A nanobody against a bacterial ATP-binding protein

Target, a bacterial ATP-binding protein: MAIKADALKKLIEENLIGASIKIEDTMGDGDHYKATIVYAGFAGKSRVEQHKMVYGALGEIMGGALHALSLETRAE

Starting nanobody, numbered sequentially along its chain: QVQLVESGGGLVQAGGSLRLSCAASGSISSFDAMGWYRQAPGKQRELVAVIFRGGMRDYADSVEGRSTISSDNAKNTVYLQLSSLKPEDTAVYYCNAEKLYGVNPSDKDNYWGQGTQVTVSS

The predicted pose of the binder on its target:
């Protein structure tokens, strides 16, 4: 089942309050996205930890409604 | 309750290659992240590589360009291919699996294997 980019963005925003988020539907299919996320809460965290925070926020929708998600994360 | 069993460690010459395997007793598709960490004597355990549900991979800077993490869901196995091995890569390598319950890093189920020794001779 596909997920809309706006719904994906909103889910991330609800969990990472104050983040700046850009979502690209790389295949136009609602199933392959790239998210660019700037979030002050990433400060002091490794790249892997930042990615875990995002994937943890998505929960069950990874592997369900969302097939593939690539991440670019920055603290600033 | 998931068990992780590493294999493929051993003694290898500098410049050589090694493939580590981590077999899980249950479905690896149930985890949000699986990966490899290593610990050399007197040092803290450090990340080597992680693969996320959905296929994204992250590597420590120290092994980027000379390591590849991959998974085979049908065999419930995660692999780490190491190449261009250096004496500094000598460590016990541990398989890790995590189920993540939100943005808080402490909200997780966390599973470790027993470790497999990799020794790189100069």
């Amino acid at each position: 089942m596909a997920i809309k980019a706006d719904a994906l963005k909103k889910l991330i925003e609800e969990n990472l309050i104050g983040a700046s988020i850009k979502i690209e539907d790389t295949m136009g299919d609602g199933d392959h996205y790239k998210a660019t996320i700037v979030y002050a809460g990433f400060a002091g965290k490794s790249r892997v930890e930042q990615h875990k925070m995002v994937y943890g926020a998505l929960g069950e929708i990874m592997g369900g409604a969302l097939h593939a998600l690539s991440l670019e994360t920055r603290a600033e | 309750q998931v068990q992780l069993v590493e294999s493929g460690g051993g003694l290898v010459q500098a410049g050589g290659s090694l493939r580590l395997s981590c077999a899980a007793s249950g479905s690896i598709s149930s985890f949000d992240a699986m990966g490899w960490y290593r610990q050399a004597p007197g040092k803290q355990r450090e990340l080597v590589a992680v693969i996320f549900r959905g296929g994204m991979r992250d590597y420590a800077d120290s092994v980027e360009g000379r390591s590849t993490i991959s998974s085979d869901n049908a065999k419930n196995t995660v692999y780490l291919q190491l190449s261009s091995l250096k004496p500094e890569d000598t460590a016990v390598y541990y398989c890790n699996a995590e189920k993540l319950y939100g943005v808080n890093p402490s909200d997780k189920d966390n599973y470790w294997g027993q470790g497999t020794q990799v020794t790189v001779s100069s």

All structures and binding changes here were computed, not measured, with each variant judged by a score for its predicted interface.

Step 1. The binder received F52Y in CDR2, and V103A and N104Y in CDR3. F52 had rested against target H51, K52 and Y55, V103 had touched N15 and A57, and N104 had no steady partner. The combination was predicted to be beneficial and became the incumbent. The pose shifted, and binder D61 gained a salt bridge to target R47. Y52 kept K52 and Y55, while A103 and Y104 made no steady contact. The new seating may explain the gain, but this step could not credit any single mutation.

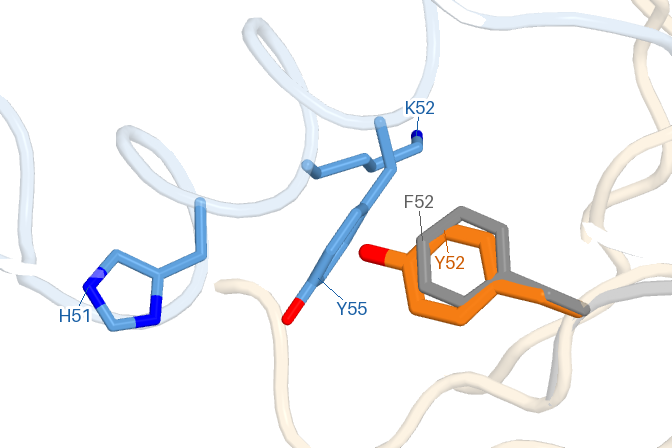
F52Y beside target H51, K52 and Y55, with the old side chain gray, the new one orange and target residues blue. In every panel, a dashed line is a polar contact in that particular model; only those that persist from model to model count as bonds in the text.

Step 2. Y52W, Y59D and G102M were combined. Y52 had lain against target K52 and Y55, the Y59 backbone had hydrogen-bonded to target R47, and G102 had no steady contact. The variant was far inferior by the score. W52 added contacts with target V48 and H51, M102 reached G56, and D59 kept the backbone bond, but binder Y37 lost its hydrogen bond to target K52. The added bulk may have disturbed the fit.

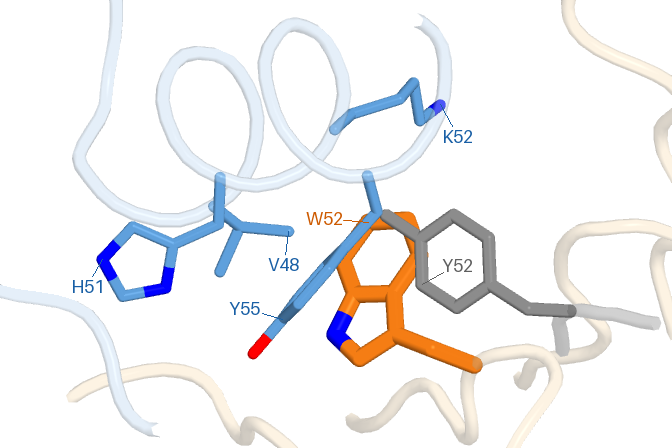
Y52W with target V48, H51, K52 and Y55.

Step 3. Y101I replaced a CDR3 ring that lay against target G59 and E60. The mutation was predicted to be neutral, and the incumbent stayed. I101 made no steady contact, suggesting that the ring's packing had contributed little.

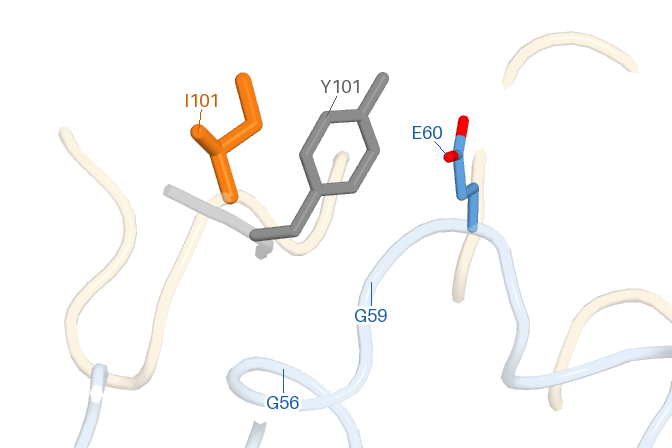
Y101I near target G56, G59 and E60.

Step 4. G54Y put a ring on a CDR2 glycine that had only grazed target G63. It was predicted to be deleterious. Y54 packed against G63, but binder Y101 left target G59 and E60. Since step 3 had shed those contacts harmlessly, the cost may instead have come from losing glycine's backbone freedom.

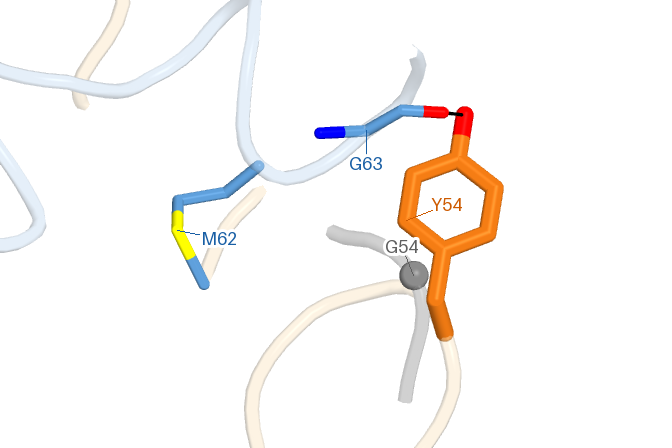
G54Y near target M62 and G63.

Step 5. V50M, G54L and D58R altered CDR2 together. V50 and G54 had brushed target V48 and G63, respectively, while D58 had formed a salt bridge with R47 and touched V48. By the score, the result was far inferior. The model could not place the binder reliably. Charge reversal beside target R47 was a plausible cause, though confounded with two gains in bulk.

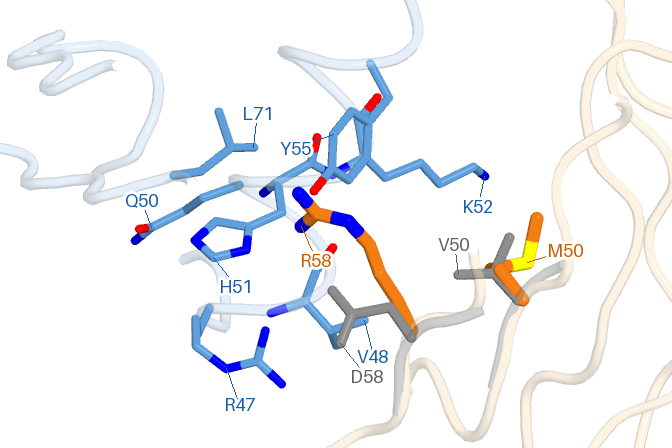
D58R and V50M overlaid on the earlier pose, with target R47, V48, Q50, H51, K52, Y55 and L71.

Step 6. D58P came with L100I and Y101L. D58 had paired with target R47, L100 had lain on G56, and Y101 on G59 and E60. The set was predicted to be strongly deleterious. P58 touched target Y55 and L101 touched G59 and M62, but I100 had no steady partner. The salt bridge from position 58 and the Y37 hydrogen bond were gone, and binder K108 approached target K52. Lost polar pairing and like-charge repulsion probably outweighed the new packing.

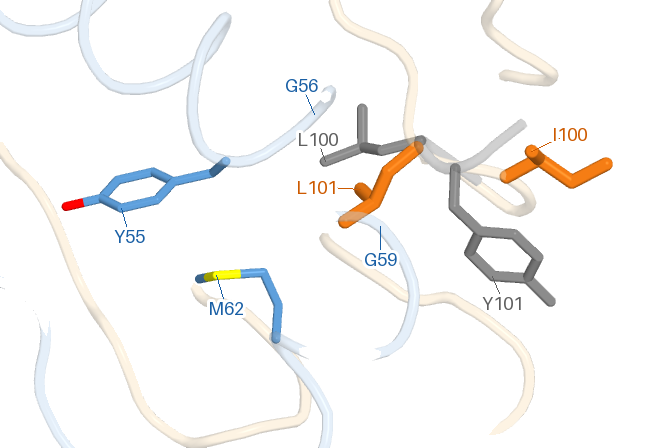
Y101L and L100I with target Y55, G56, G59 and M62.

Step 7. D58R alone replaced the aspartate that bridged to target R47 and touched V48. The variant was far inferior by the score, and no reliable complex emerged. This mutation was thus sufficient to reproduce the outcome of step 5, probably because it set one arginine against another.

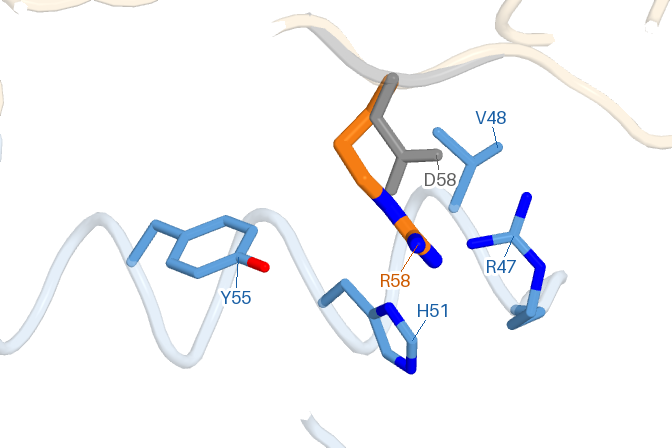
D58R overlaid on the earlier pose, with target R47, V48, H51 and Y55.

Step 8. A33V enlarged a CDR1 residue that had no steady target contact. The mutation was predicted to be beneficial, and this variant became the incumbent. V33 itself only grazed target K52. In CDR3, however, Y101 left target G59 and E60, A103 and Y104 settled against M53, and Y104 hydrogen-bonded to Y39 on a target strand. The valine probably acted indirectly, by adjusting how the neighboring loops sat.

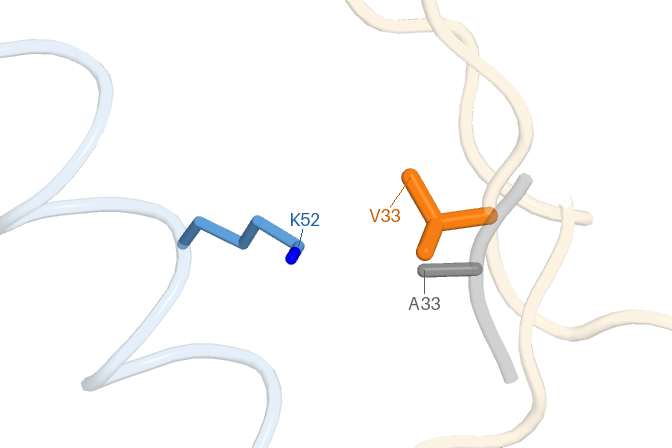
A33V beside target K52.

Step 9. D58E lengthened the acid that paired with target R47 and touched V48. The variant was inferior by the score. E58 hydrogen-bonded to target H51 instead of making those contacts, and binder Y52 and M56 lost target L66. Negative charge alone was apparently insufficient, since the extra methylene delivered it to a different partner.

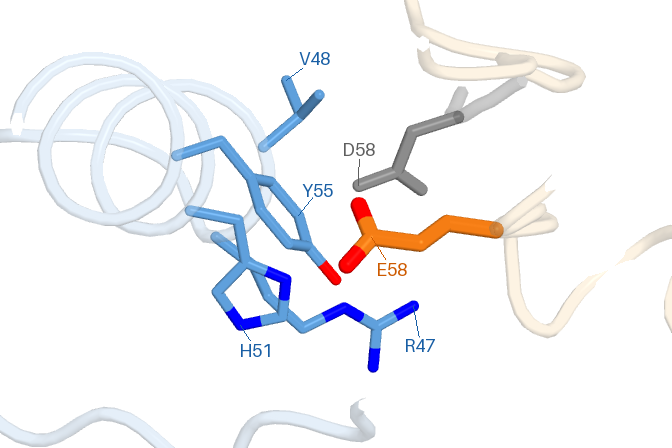
D58E with target R47, V48, H51 and Y55.

Step 10. D32N, R53K and Y101I were made together. D32 in CDR1 had packed against target M62, R53 had skimmed G63 and L66, and Y101 now had no steady partner. The predicted effect was strongly deleterious. K53 reached target M62, but N32 only brushed Y55 and G59, binder L100 lost M62, and Y52 lost L66. Y101I had been neutral earlier, so suspicion fell on the other two, though neither was isolated.

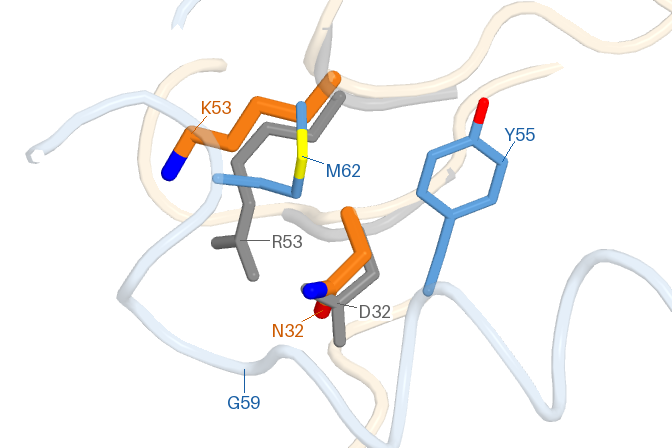
R53K and D32N with target Y55, G59 and M62.

Step 11. Y52F removed the hydroxyl from a ring that by now touched target Y55, M62 and L66. It was predicted to be deleterious. F52 returned to its starting partners, H51, K52 and Y55, while binder D32 lost target M62 and Y37 lost its hydrogen bond. The hydroxyl seemed to help position the ring, although it had no evident hydrogen bond to the target.

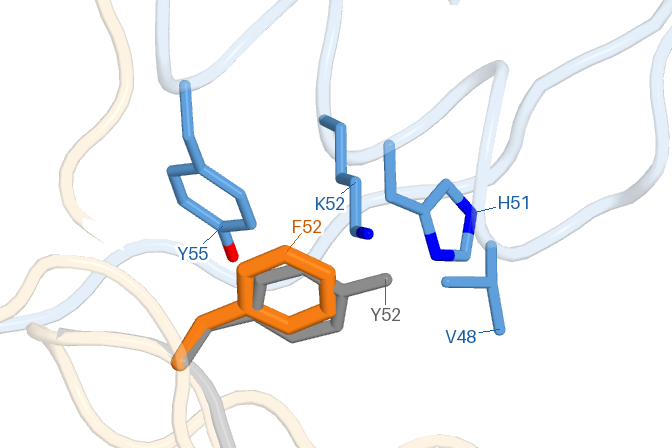
Y52F with target V48, H51, K52 and Y55.

Step 12. M56N made a polar residue of the CDR2 methionine lying against target Y55 and L66. The score placed it far below the incumbent. N56 hydrogen-bonded to target Y55 and the L69 backbone, while binder L100 lost target M62. Hydrogen bonds must compete with water, and these probably could not repay the lost hydrophobic packing.

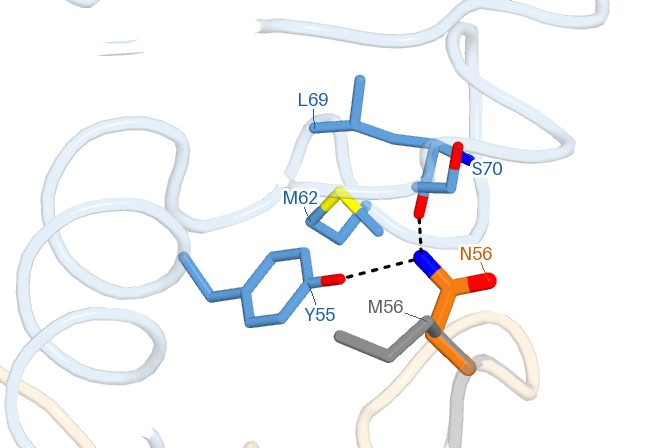
M56N with target Y55, M62, L69 and S70.

Step 13. L100Y exchanged the CDR3 leucine resting on target G56 and M62. The variant was inferior by the score. Y100 touched G56 and A57 but not M62, binder A103 lost target M53, and Y104 lost its bond to Y39. The larger, polar-tipped ring may have displaced the loop from its arrangement in step 8.

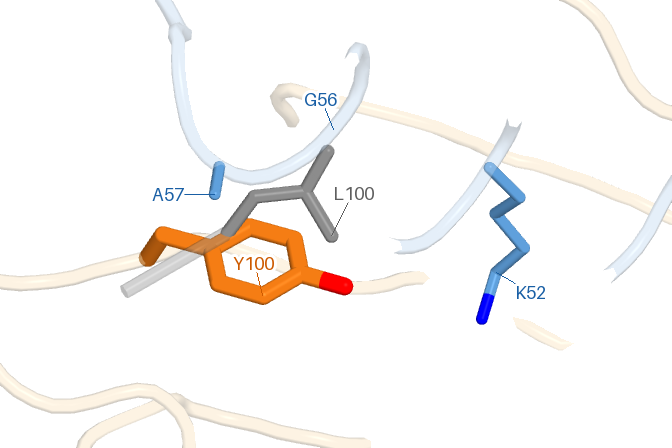
L100Y with target K52, G56 and A57.

Step 14. R53W, Y59K and Y104N were combined. R53 had skimmed target G63 and L66, the Y59 backbone had bonded to R47, and Y104 had engaged Y39 and M53. The trio was predicted to be strongly deleterious. The pose shifted, with W53 on target M62 and G63, K59 keeping the backbone bond, and N104 without a steady partner. Losing the tyrosine's contacts plausibly contributed, as might adding a lysine near target R47.

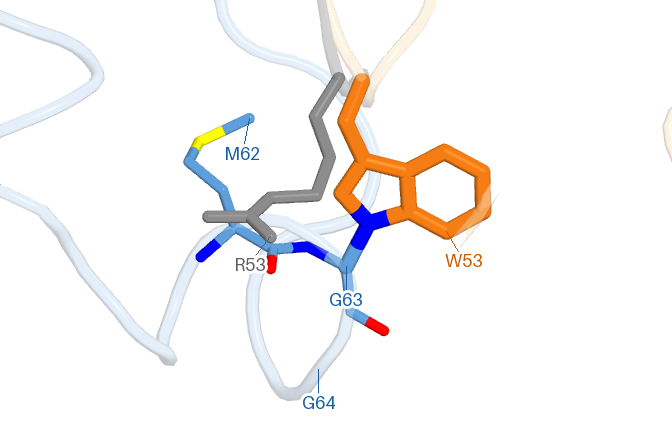
R53W with target M62, G63 and G64.

Step 15. Y52R, Y59L and Y104A replaced three binder tyrosines. Y52 had touched target Y55, M62 and L66, Y59 had bonded to R47 through its backbone, and Y104 had held Y39 and M53. The variant was far inferior by the score, with no dependable binding mode. A charge on a hydrophobic patch and truncation at position 104 were both plausible causes.

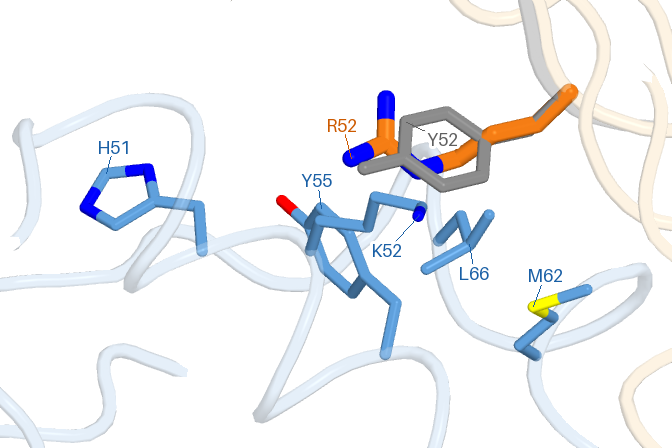
Y52R overlaid on the earlier pose, with target H51, K52, Y55, M62 and L66.

Step 16. R53K, Y59F and L100F came together. R53 had lightly touched target G63 and L66, Y59 had made its backbone bond to R47, and L100 had covered G56 and M62. The set was predicted to be neutral and was not adopted. K53 grazed G63, F59 kept the bond, and F100 spread over target K52, Y55 and G56, perhaps offsetting contacts lost with M62 and L66. This tolerance pointed tentatively to D32N as the liability in step 10.

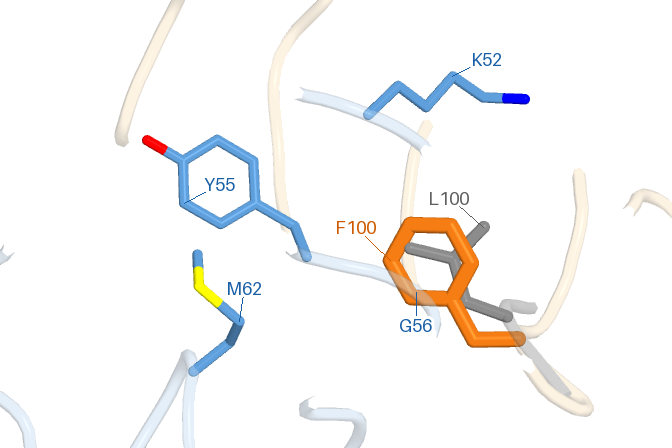
L100F with target K52, Y55, G56 and M62.

Step 17. Y52T put a small, branched side chain in place of the ring touching target Y55, M62 and L66. It was predicted to be strongly deleterious. T52 reached only Y55, binder D32 and L100 lost target M62, and M56 lost L66. The ring apparently supported its neighbors' packing as well as its own.

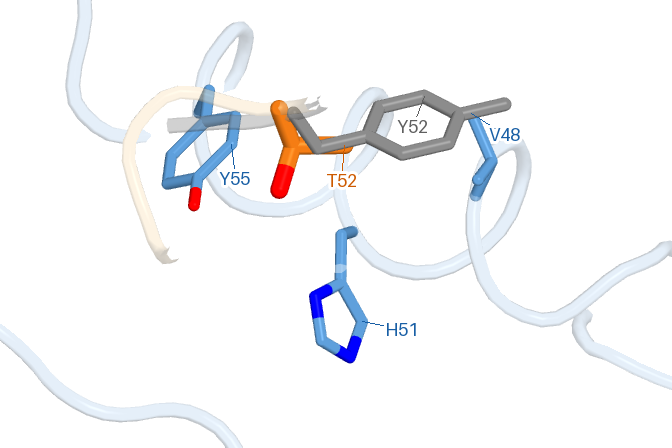
Y52T with target V48, H51 and Y55.

Step 18. Y59F accompanied A103V and Y104K. The Y59 backbone had bonded to target R47, A103 and Y104 had both touched M53, and Y104 had bonded to Y39. The variant was inferior by the score. The pose shifted, and although F59 kept its bond, neither V103 nor K104 made steady contact. Because Y59F had been tolerated in step 16, the CDR3 pair was the likelier cause.

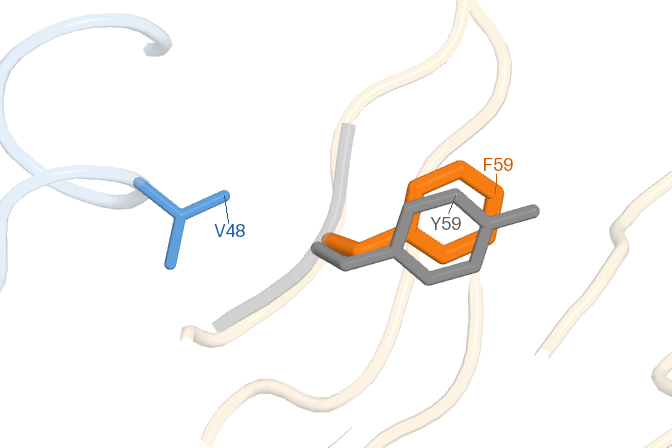
Y59F near target V48.

Step 19. E98D shortened the CDR3 acid that formed a salt bridge with target K52. The mutation was predicted to be strongly deleterious. Yet D98 kept the bridge, and binder D58 gained a hydrogen bond to target H51. The contacts did not explain so large a penalty.

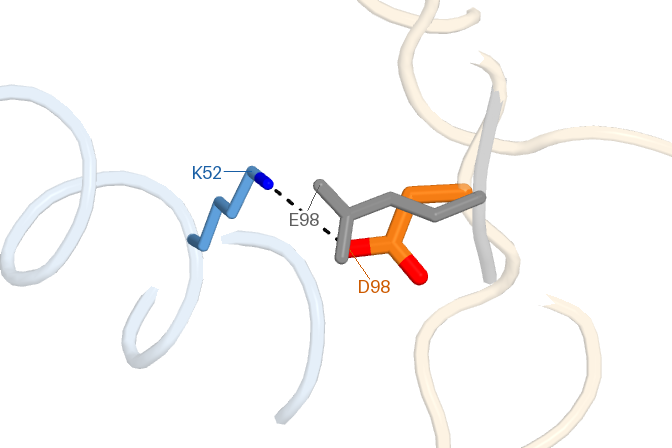
E98D beside target K52.

The best design was the incumbent from step 8, carrying A33V, F52Y, V103A and N104Y. It was superior to the start by the score, and its interface was predicted with moderate confidence.

Final nanobody: QVQLVESGGGLVQAGGSLRLSCAASGSISSFDVMGWYRQAPGKQRELVAVIYRGGMRDYADSVEGRSTISSDNAKNTVYLQLSSLKPEDTAVYYCNAEKLYGAYPSDKDNYWGQGTQVTVSS

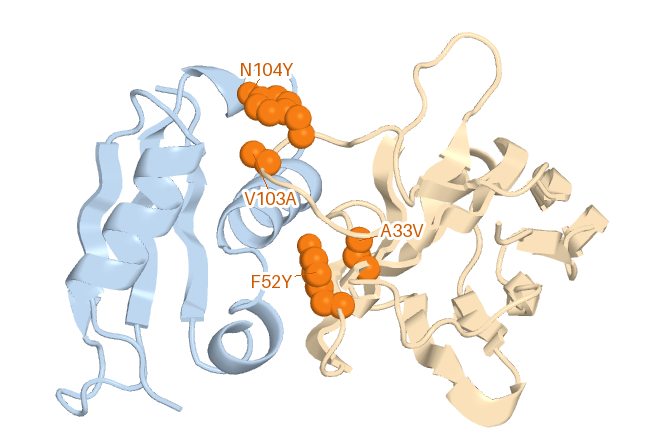
The final complex, with the target pale blue, the binder pale orange and side chains that differ from the start as orange spheres.

On this largely helical target surface, the predictions favored acids of particular lengths opposite two basic residues. Target R47 was met by binder D58, supported by D61 and the backbone of position 59. Target K52 was met by E98 and a hydrogen bond from Y37, while binder L47 packed against V48 and E49 nearby.

The predictions also favored hydrophobic cover for target Y55, M62 and L66, with tyrosine at binder position 52, methionine at 56 and leucine at 100, where phenylalanine was tolerated in combination. Valine was preferred to alanine at 33. A103 and Y104 extended the interface to target M53 and Y39, although neither was tested alone.

The changes to avoid, by these predictions, were positive charge at binder position 58, a different acid length at 58 or 98, a small residue at 52, asparagine at 56, and tyrosine at 54 or 100. New contacts seldom helped when established ones were displaced.